The target is a helix-turn-helix DNA binding protein from Marvinvirus.

Target sequence: MGADQYPEFKKITEPVFADVEAIVMMARDRYYLPLKAVERRVAAHLMHRSGMCYQEIAEVMRVRKRSVERYLEHPVPPIYDIDENGQRVSVSIETLTNMSVEVDTIAV

Starting nanobody, numbered sequentially along the chain: QVKLEESGGGSVQTGGSLRLTCAASGRTNIPFSIGWFRQAPGKEREFVSGINLIYESTGYADSVKGRFTISRDNAKNTVDLQMNSLKPEDTAIYYCAASSLLKFKTDPADYDYWGQGTQVTVSS

Structure prediction before any mutation:
């Protein structure tokens, strides 16, 4: 617990490793694969943010609707992935939500 | 359905510089990584450099490390390859390629979309 003498101090939670490519394959491509608990939670949040209802999410994830409800009741924890050079990369839910790269670009 | 267009190729003397630009058009939810490849006459297409568009991590073939720099221009939504200290061995057609995989790869087979290529010629 944080010390009360510093009320502006925010508790820092250690990031948890998550395989972001696997999360995106499930959430964006609706491709089923076995995910760890933190990855399932992140994937459920991404699918919900994209407009999917709980039942649709449950079908993609091959879980019961109750499981989706539980995933969405908890906030997404801080996560990290490992890049192509073996370095940790902090990954936010906002980054994952915006990973639909707009390829309709005009070079100028 | 993604179109990739390279620009910035041309002729330059040994020791010169060129900047290649890869621009994507078409609406898609893909690519997460961009690779630059090159093909010299009589040779196989080879990896030059790659960038992860989400993590912004980069990689280079040994033959170009320290001379080439890959970067993303967020204002223009392009991926650029700055090529310095050019050598005649760098003469090739340069292609940009896009992958649906998050992390860039060195194998051309892992890339789903390819540009038409731009010629780079380095004279002695």
């Amino acid at each position: 617990m944080g010390a009360d003498q510093y009320p502006e101090f925010k508790k820092i939670t250690e990031p948890v490793f998550a395989d972001v490519e696997a999360i995106v394959m499930m959430a964006r491509d609706r491709y089923y694969l076995p995910l760890k608990a933190v990855e399932r939670r992140v994937a459920a949040h991404l699918m919900h943010r994209s407009g999917m209802c709980y039942q649709e999410i449950a079908e993609v994830m091959r879980v019961r609707k109750r499981s989706v409800e539980r995933y969405l009741e908890h906030p997404v924890p801080p996560i990290y992935d490992i890049d192509e050079n073996g370095q940790r990369v902090s990954v936010s839910i906002e980054t994952l939500t915006n990973m639909s790269v707009e390829v309709d670009t005009i070079a100028v | 359905q993604v179109k990739l267009e390279e620009s910035g190729g041309g002729s330059v003397q040994t020791g010169g510089s060129l900047r290649l630009t890869c621009a994507a058009s078409g609406r898609t939810n893909i690519p997460f990584s961009i690779g630059w490849f090159r093909q010299a006459p009589g040779k196989e297409r080879e990896f030059v450099s790659g960038i992860n568009l989400i993590y912004e991590s980069t990689g280079y073939a040994d033959s170009v490390k320290g001379r080439f720099t890959i970067s993303r221009d967020n204002a223009k939504n392009t991926v650029d390859l700055q090529m310095n200290s050019l050598k005649p061995e760098d003469t090739a057609i340069y292609y940009c390629a896009a992958s649906s995989l998050l992390k860039f790869k060195t194998d051309p087979a892992d890339y789903d979309y390819w540009g038409q290529g731009t010629q780079v010629t380095v004279s002695s």

All structures and binding effects here are computed, and only experiments could confirm them.

What happens if the starting nanobody takes R27H, I30E and F104V together? In CDR1, R27 forms a salt bridge with target E102, while I30 grazes target R28, V101 and V103. In CDR3, F104 lies against target E84 and hydrogen-bonds to it through the backbone.

Result: The model finds this mutant much less likely to bind and cannot place it reliably. Losing a positive charge, adding a negative one and shrinking a ring could each contribute.

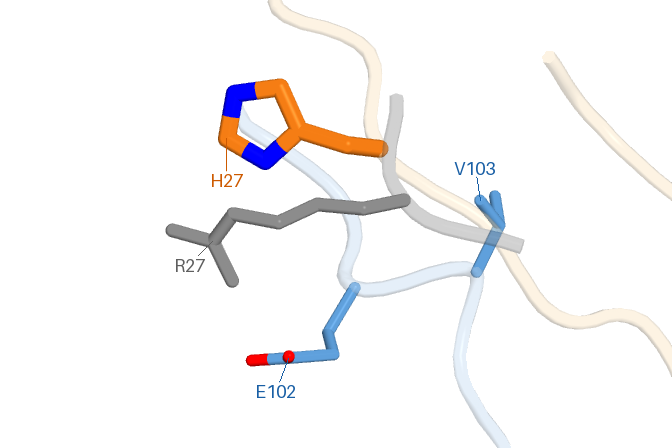
R27H overlaid on the earlier pose near target E102 and V103, with the old side chain gray, the new one orange and the target blue. The close-ups each come from a single predicted structure, whose polar contacts are dashed; a bond that most other predictions lack is treated as absent in the text.

Is there room for Y55W in CDR2? The tyrosine hydrogen-bonds to target D81 and rests against D81, D83, V89 and V91.

Result: Binding becomes less likely, by the model. Tryptophan keeps those neighbors and reaches target V20, but the hydrogen bond is gone. The tyrosine hydroxyl seems worth more than extra surface.

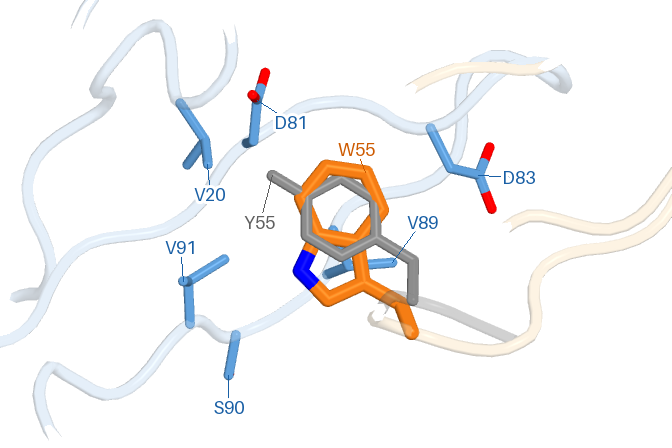
Y55W among target V20, D81, D83, V89 and V91.

How does L102D fare in CDR3? The leucine sits against target V20 and E21, and its backbone hydrogen-bonds to E21.

Result: The mutant is much less likely to bind, by the model. Aspartate holds no lasting contact, probably because it offers valine little nonpolar surface and is repelled by the glutamate.

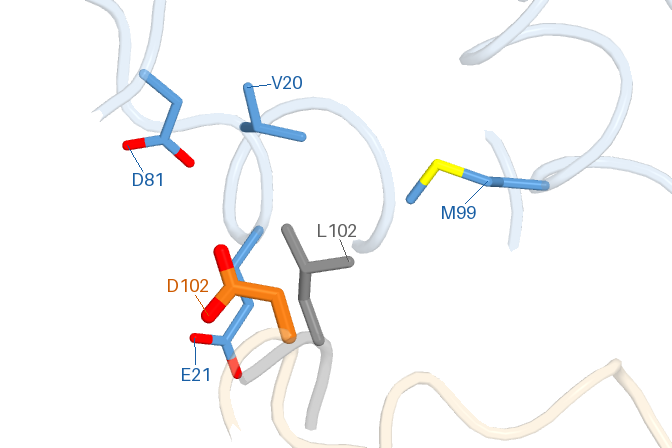
L102D beside target V20, E21, D81 and M99.

What does F104L do, exchanging the ring that lies on target E84 for a branched side chain?

Result: The predicted chance of binding falls sharply. Leucine keeps the contact and backbone bond with E84, but the nanobody shifts, losing the bond from its L102 to target E21 and the salt bridge from its K103 to target D81. A broad ring may help seat the whole loop.

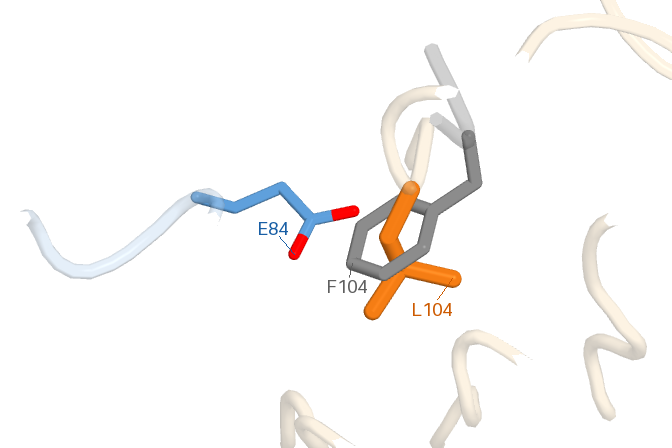
F104L next to target E84.

What about the same swap in CDR1, F32L? This phenylalanine touches target V24, R28 and M99.

Result: By the model, the mutant is more likely to bind, and it becomes the current lead. Leucine gives up V24 but keeps R28 and M99, and binder N29 now meets target R28. The smaller side chain may let the loop settle differently.

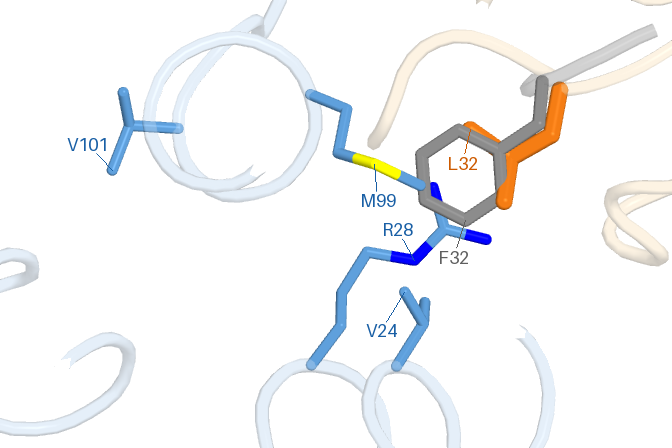
F32L with target V24, R28, M99 and V101.

Can CDR3 take L102R and K103L together? L102 contacts target V20 and E21. K103 forms a salt bridge with target D81, touches E84, and makes hydrogen bonds to the I82 backbone and, through its own backbone, to E21.

Result: The model rates binding much less likely than for the current lead and finds no dependable pose. Moving the positive charge one place along probably mismatches both sites, though the two swaps cannot be separated.

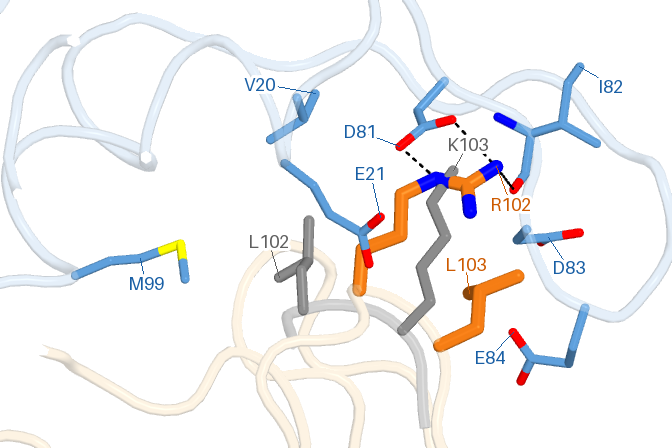
L102R and K103L near target V20, E21, D81, I82 and E84.

What if F104W puts a larger ring where phenylalanine lies on target E84?

Result: The mutant is about as likely to bind, by the model, and is not kept. Tryptophan makes the same contact and backbone bond, so the site appears to tolerate extra size without rewarding it.

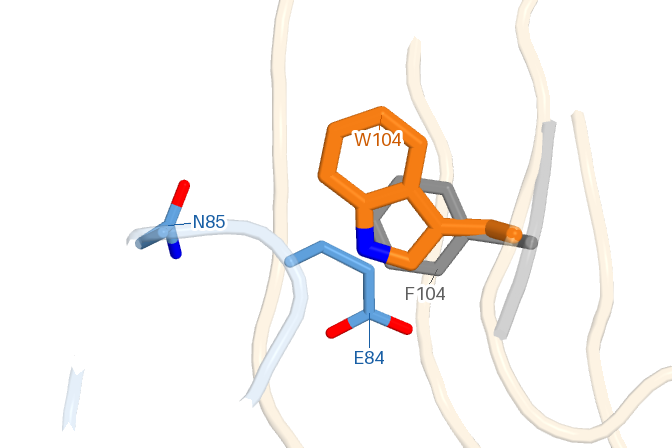
F104W beside target E84 and N85.

And if F104W, at that same E84 contact, is paired with G26F? The CDR1 glycine only brushes target D104.

Result: The pair is more likely to bind, by the model, and both swaps enter the current lead. W104 keeps its hold on E84, and F26 lightly touches target V103. Since F104W alone was neutral, G26F probably makes the difference. So faint a contact explains little, but replacing a flexible glycine may steady the loop.

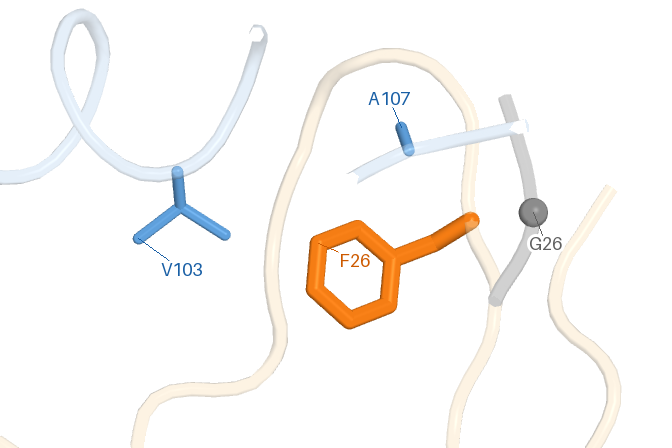
G26F near target V103 and A107.

What comes of R27I with T58Q? In the current lead, R27 just skims target D104, and T58 in CDR2 makes a backbone hydrogen bond to target N85.

Result: In the model, this mutant is less likely to bind. Q58 preserves the backbone bond, while I27 has no persistent partner. Removing a positive charge near the target's acidic tail may hurt, but neither swap is tested alone.

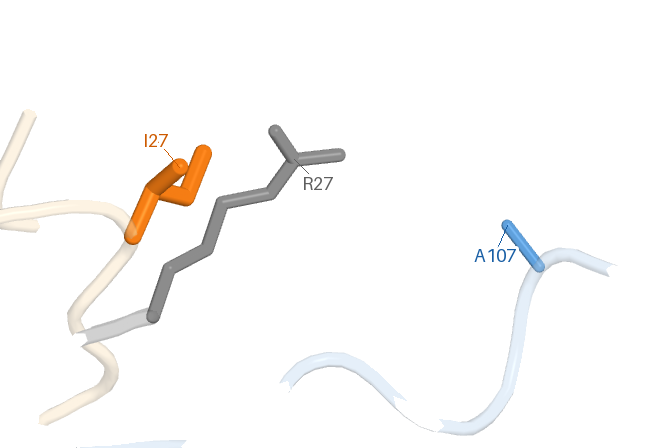
R27I near target A107.

How do T28L, I54W and Y55F work together? Binder T28 grazes target D104, and I54 rests on target M99. Y55 bonds to target D81 and also touches D83, V89 and V91.

Result: Binding is much less likely by the model, which settles on no clear pose. The missing hydroxyl echoes Y55W, and tryptophan could crowd M99, but any of the three swaps may be responsible.

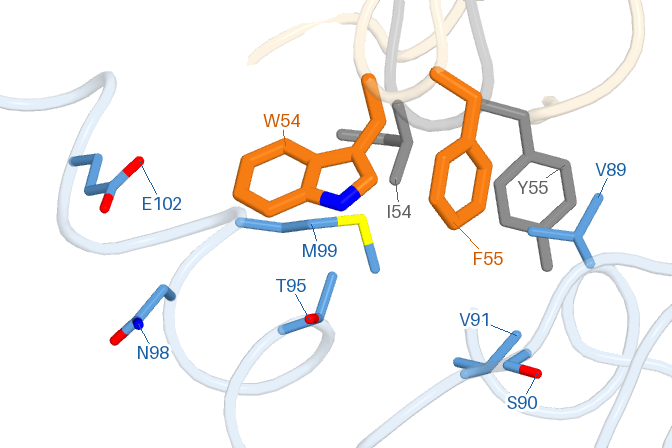
Y55F and I54W overlaid on the earlier pose, near target V89, V91, T95 and M99.

Where do L32F, L101I and D112Q lead? L32 now touches target R28, and L101 in CDR3 lies against target E21 and M25. D112, also in CDR3, has no regular contact.

Result: The modelled likelihood of binding drops steeply. F32 reaches target V24, R28 and M99, but I101 only brushes E21, and Q112 stays clear. Backbone bonds vanish from binder S100 to target R28, and from binder L102 and K103 to target E21. Isoleucine, which branches close to the backbone, may distort CDR3.

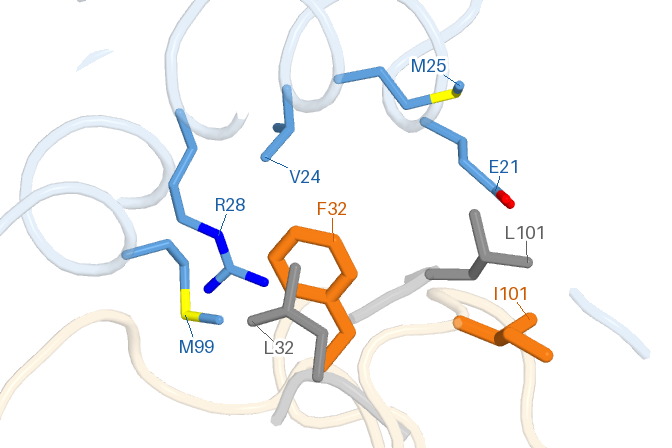
L32F and L101I among target E21, V24, M25, R28 and M99.

Suppose L32F and D112Q come with P31I instead? Of the three old residues, only L32 has a steady partner, target R28.

Result: This mutant is more likely to bind, by the model, and all three swaps join the current lead. F32 rests on target M99, while I31 and Q112 make no lasting contact. Binder R27 regains its salt bridge with target E102, and N29 gains a backbone bond to target R28 and contact with V101. In exchange, binder I30 and S100 lose backbone bonds to R28, and L101 leaves E21.

Removing proline may let CDR1 rearrange. The contrast with the previous mutant suggests that P31I helps, L101I hurts, or both.

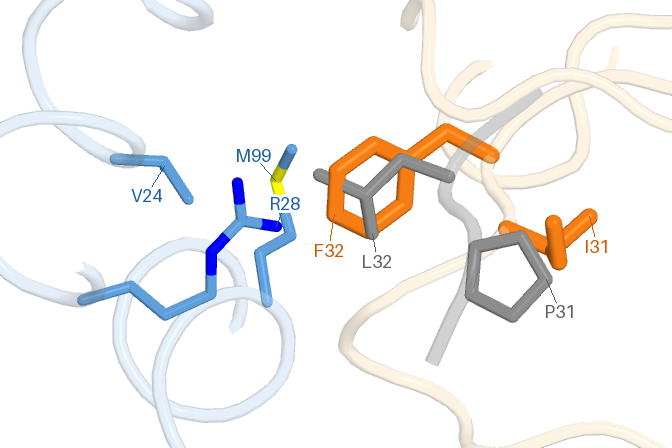
L32F and P31I with target V24, R28 and M99.

What follows from Y55H, L102T and W104Y? Y55 bonds to target D81 and lies along D83, V89 and V91. L102 touches target V20, E21 and now M99, and W104 covers target E84. Both CDR3 residues also make backbone bonds.

Result: The model gives no trustworthy pose and judges binding much less likely. Three contact residues become smaller or more polar at once, so the cost cannot be assigned to one.

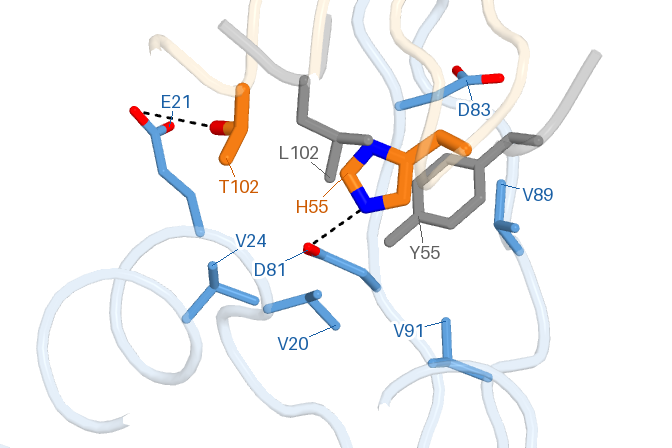
Y55H and L102T near target V20, E21, D81, D83, V89 and V91.

How does L102H do alone, in place of the leucine that touches target V20, E21 and M99?

Result: It is less likely to bind, by the model. Histidine keeps those neighbors and adds target V24, but binder Y55 loses touch with target D83. A flat, polar ring probably fits this largely nonpolar patch less well than leucine.

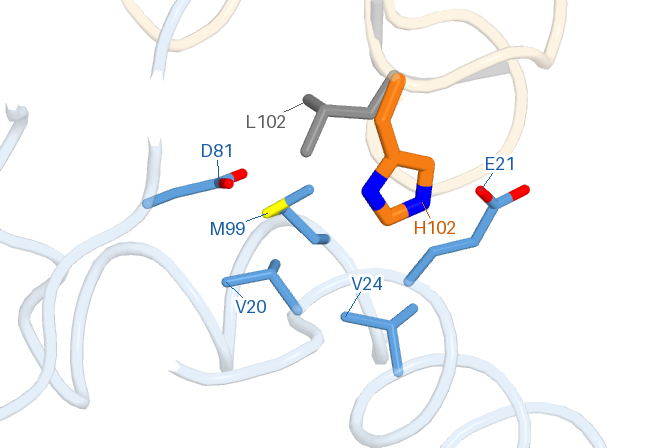
L102H among target V20, E21, V24 and M99.

What about L102F at that same patch, together with F26G? In the current lead, F26 makes a backbone-to-backbone hydrogen bond with target I106.

Result: The model puts the chance of binding lower. G26 loses its hold, and F102 touches target E21, V24 and M99 but not V20. The pose moves, binder N29 leaves target R28, and binder R27 trades its salt bridge for a hydrogen bond to the backbone of target E102. A looser CDR1 or a bulkier CDR3 could be the cause.

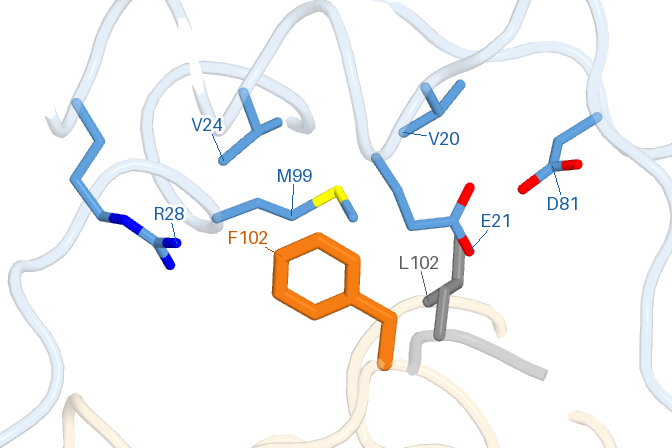
L102F near target V20, E21, V24, R28 and M99.

What does N52S change in CDR2? The asparagine lies against target E84 and hydrogen-bonds to it.

Result: By the model, the mutant is much less likely to bind. Serine hardly reaches E84 and the nanobody shifts. Binder N29 loses target V101 and E102, and binder L102 loses its bond to target E21. Asparagine's longer reach appears to anchor the pose.

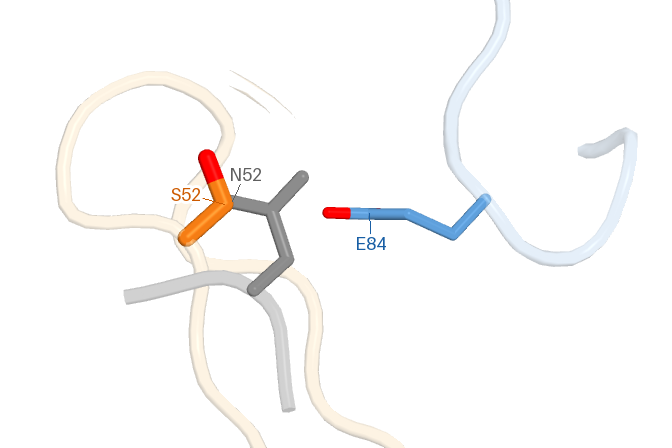
N52S beside target E84.

How do F26G, I54V and W104L combine? F26 bonds to the backbone of target I106, I54 touches target M99, and W104 lies on target E84 and bonds to it through the backbone.

Result: Binding is far less likely, by the model. V54 and L104 keep their contacts and binder F32 gains target R28, but G26 detaches. Binder N29 loses target R28, and binder L102 loses its bond to target E21. That bond also broke with F104L alone, making leucine at 104 a plausible contributor.

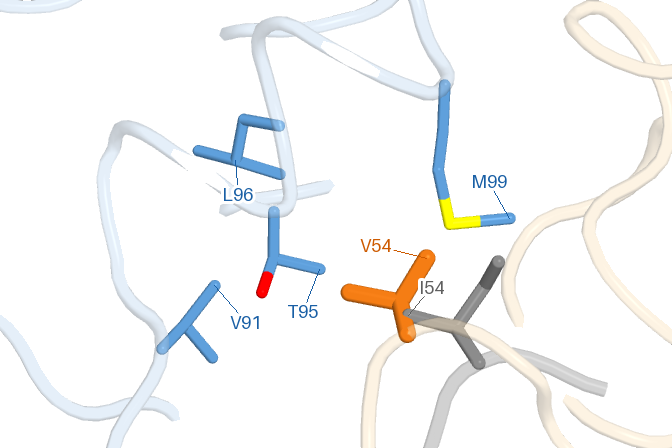
I54V near target V91, T95, L96 and M99.

The best design overall is therefore the current lead, carrying G26F, P31I, F104W and D112Q, with position 32 back to phenylalanine. The model places it confidently and finds it much more likely to bind than the starting nanobody.

Final sequence: QVKLEESGGGSVQTGGSLRLTCAASFRTNIIFSIGWFRQAPGKEREFVSGINLIYESTGYADSVKGRFTISRDNAKNTVDLQMNSLKPEDTAIYYCAASSLLKWKTDPADYQYWGQGTQVTVSS

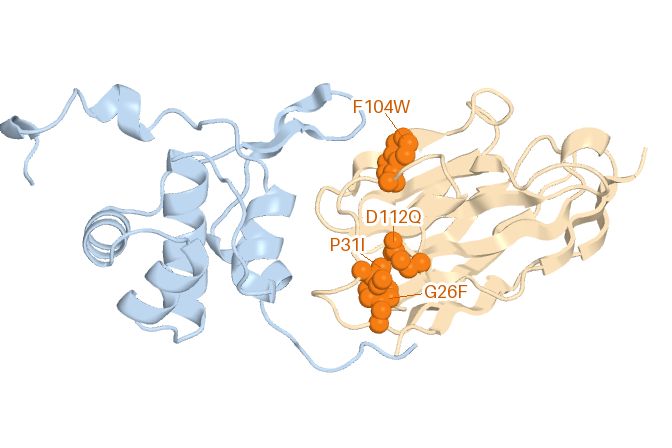
The final complex, with the target pale blue, the binder pale orange and side chains that differ from the start as orange spheres.

So what does this target want? The predictions favor a firm grip on its acidic stretch from D81 to E84. The binder supplies a tyrosine hydroxyl at 55 and a lysine at 103 for D81, and surrounds E84 with asparagine at 52, serine at 57 and phenylalanine or tryptophan at 104. Leucine at binder position 102 best suits target V20, E21 and M99, with binder I54 and F32 also covering M99.

In CDR1, the predictions favor phenylalanine over glycine at 26, beside the target's tail. The best design also has R27 paired with target E102, and N29 lying against target R28 and residues 99 to 102. The swaps to avoid, by the model, are an acid or histidine at binder position 102, leucine at 104, serine at 52 and tryptophan at 55. Touching more target residues does not by itself improve predicted binding, and a swap that keeps its own contacts can still break those elsewhere.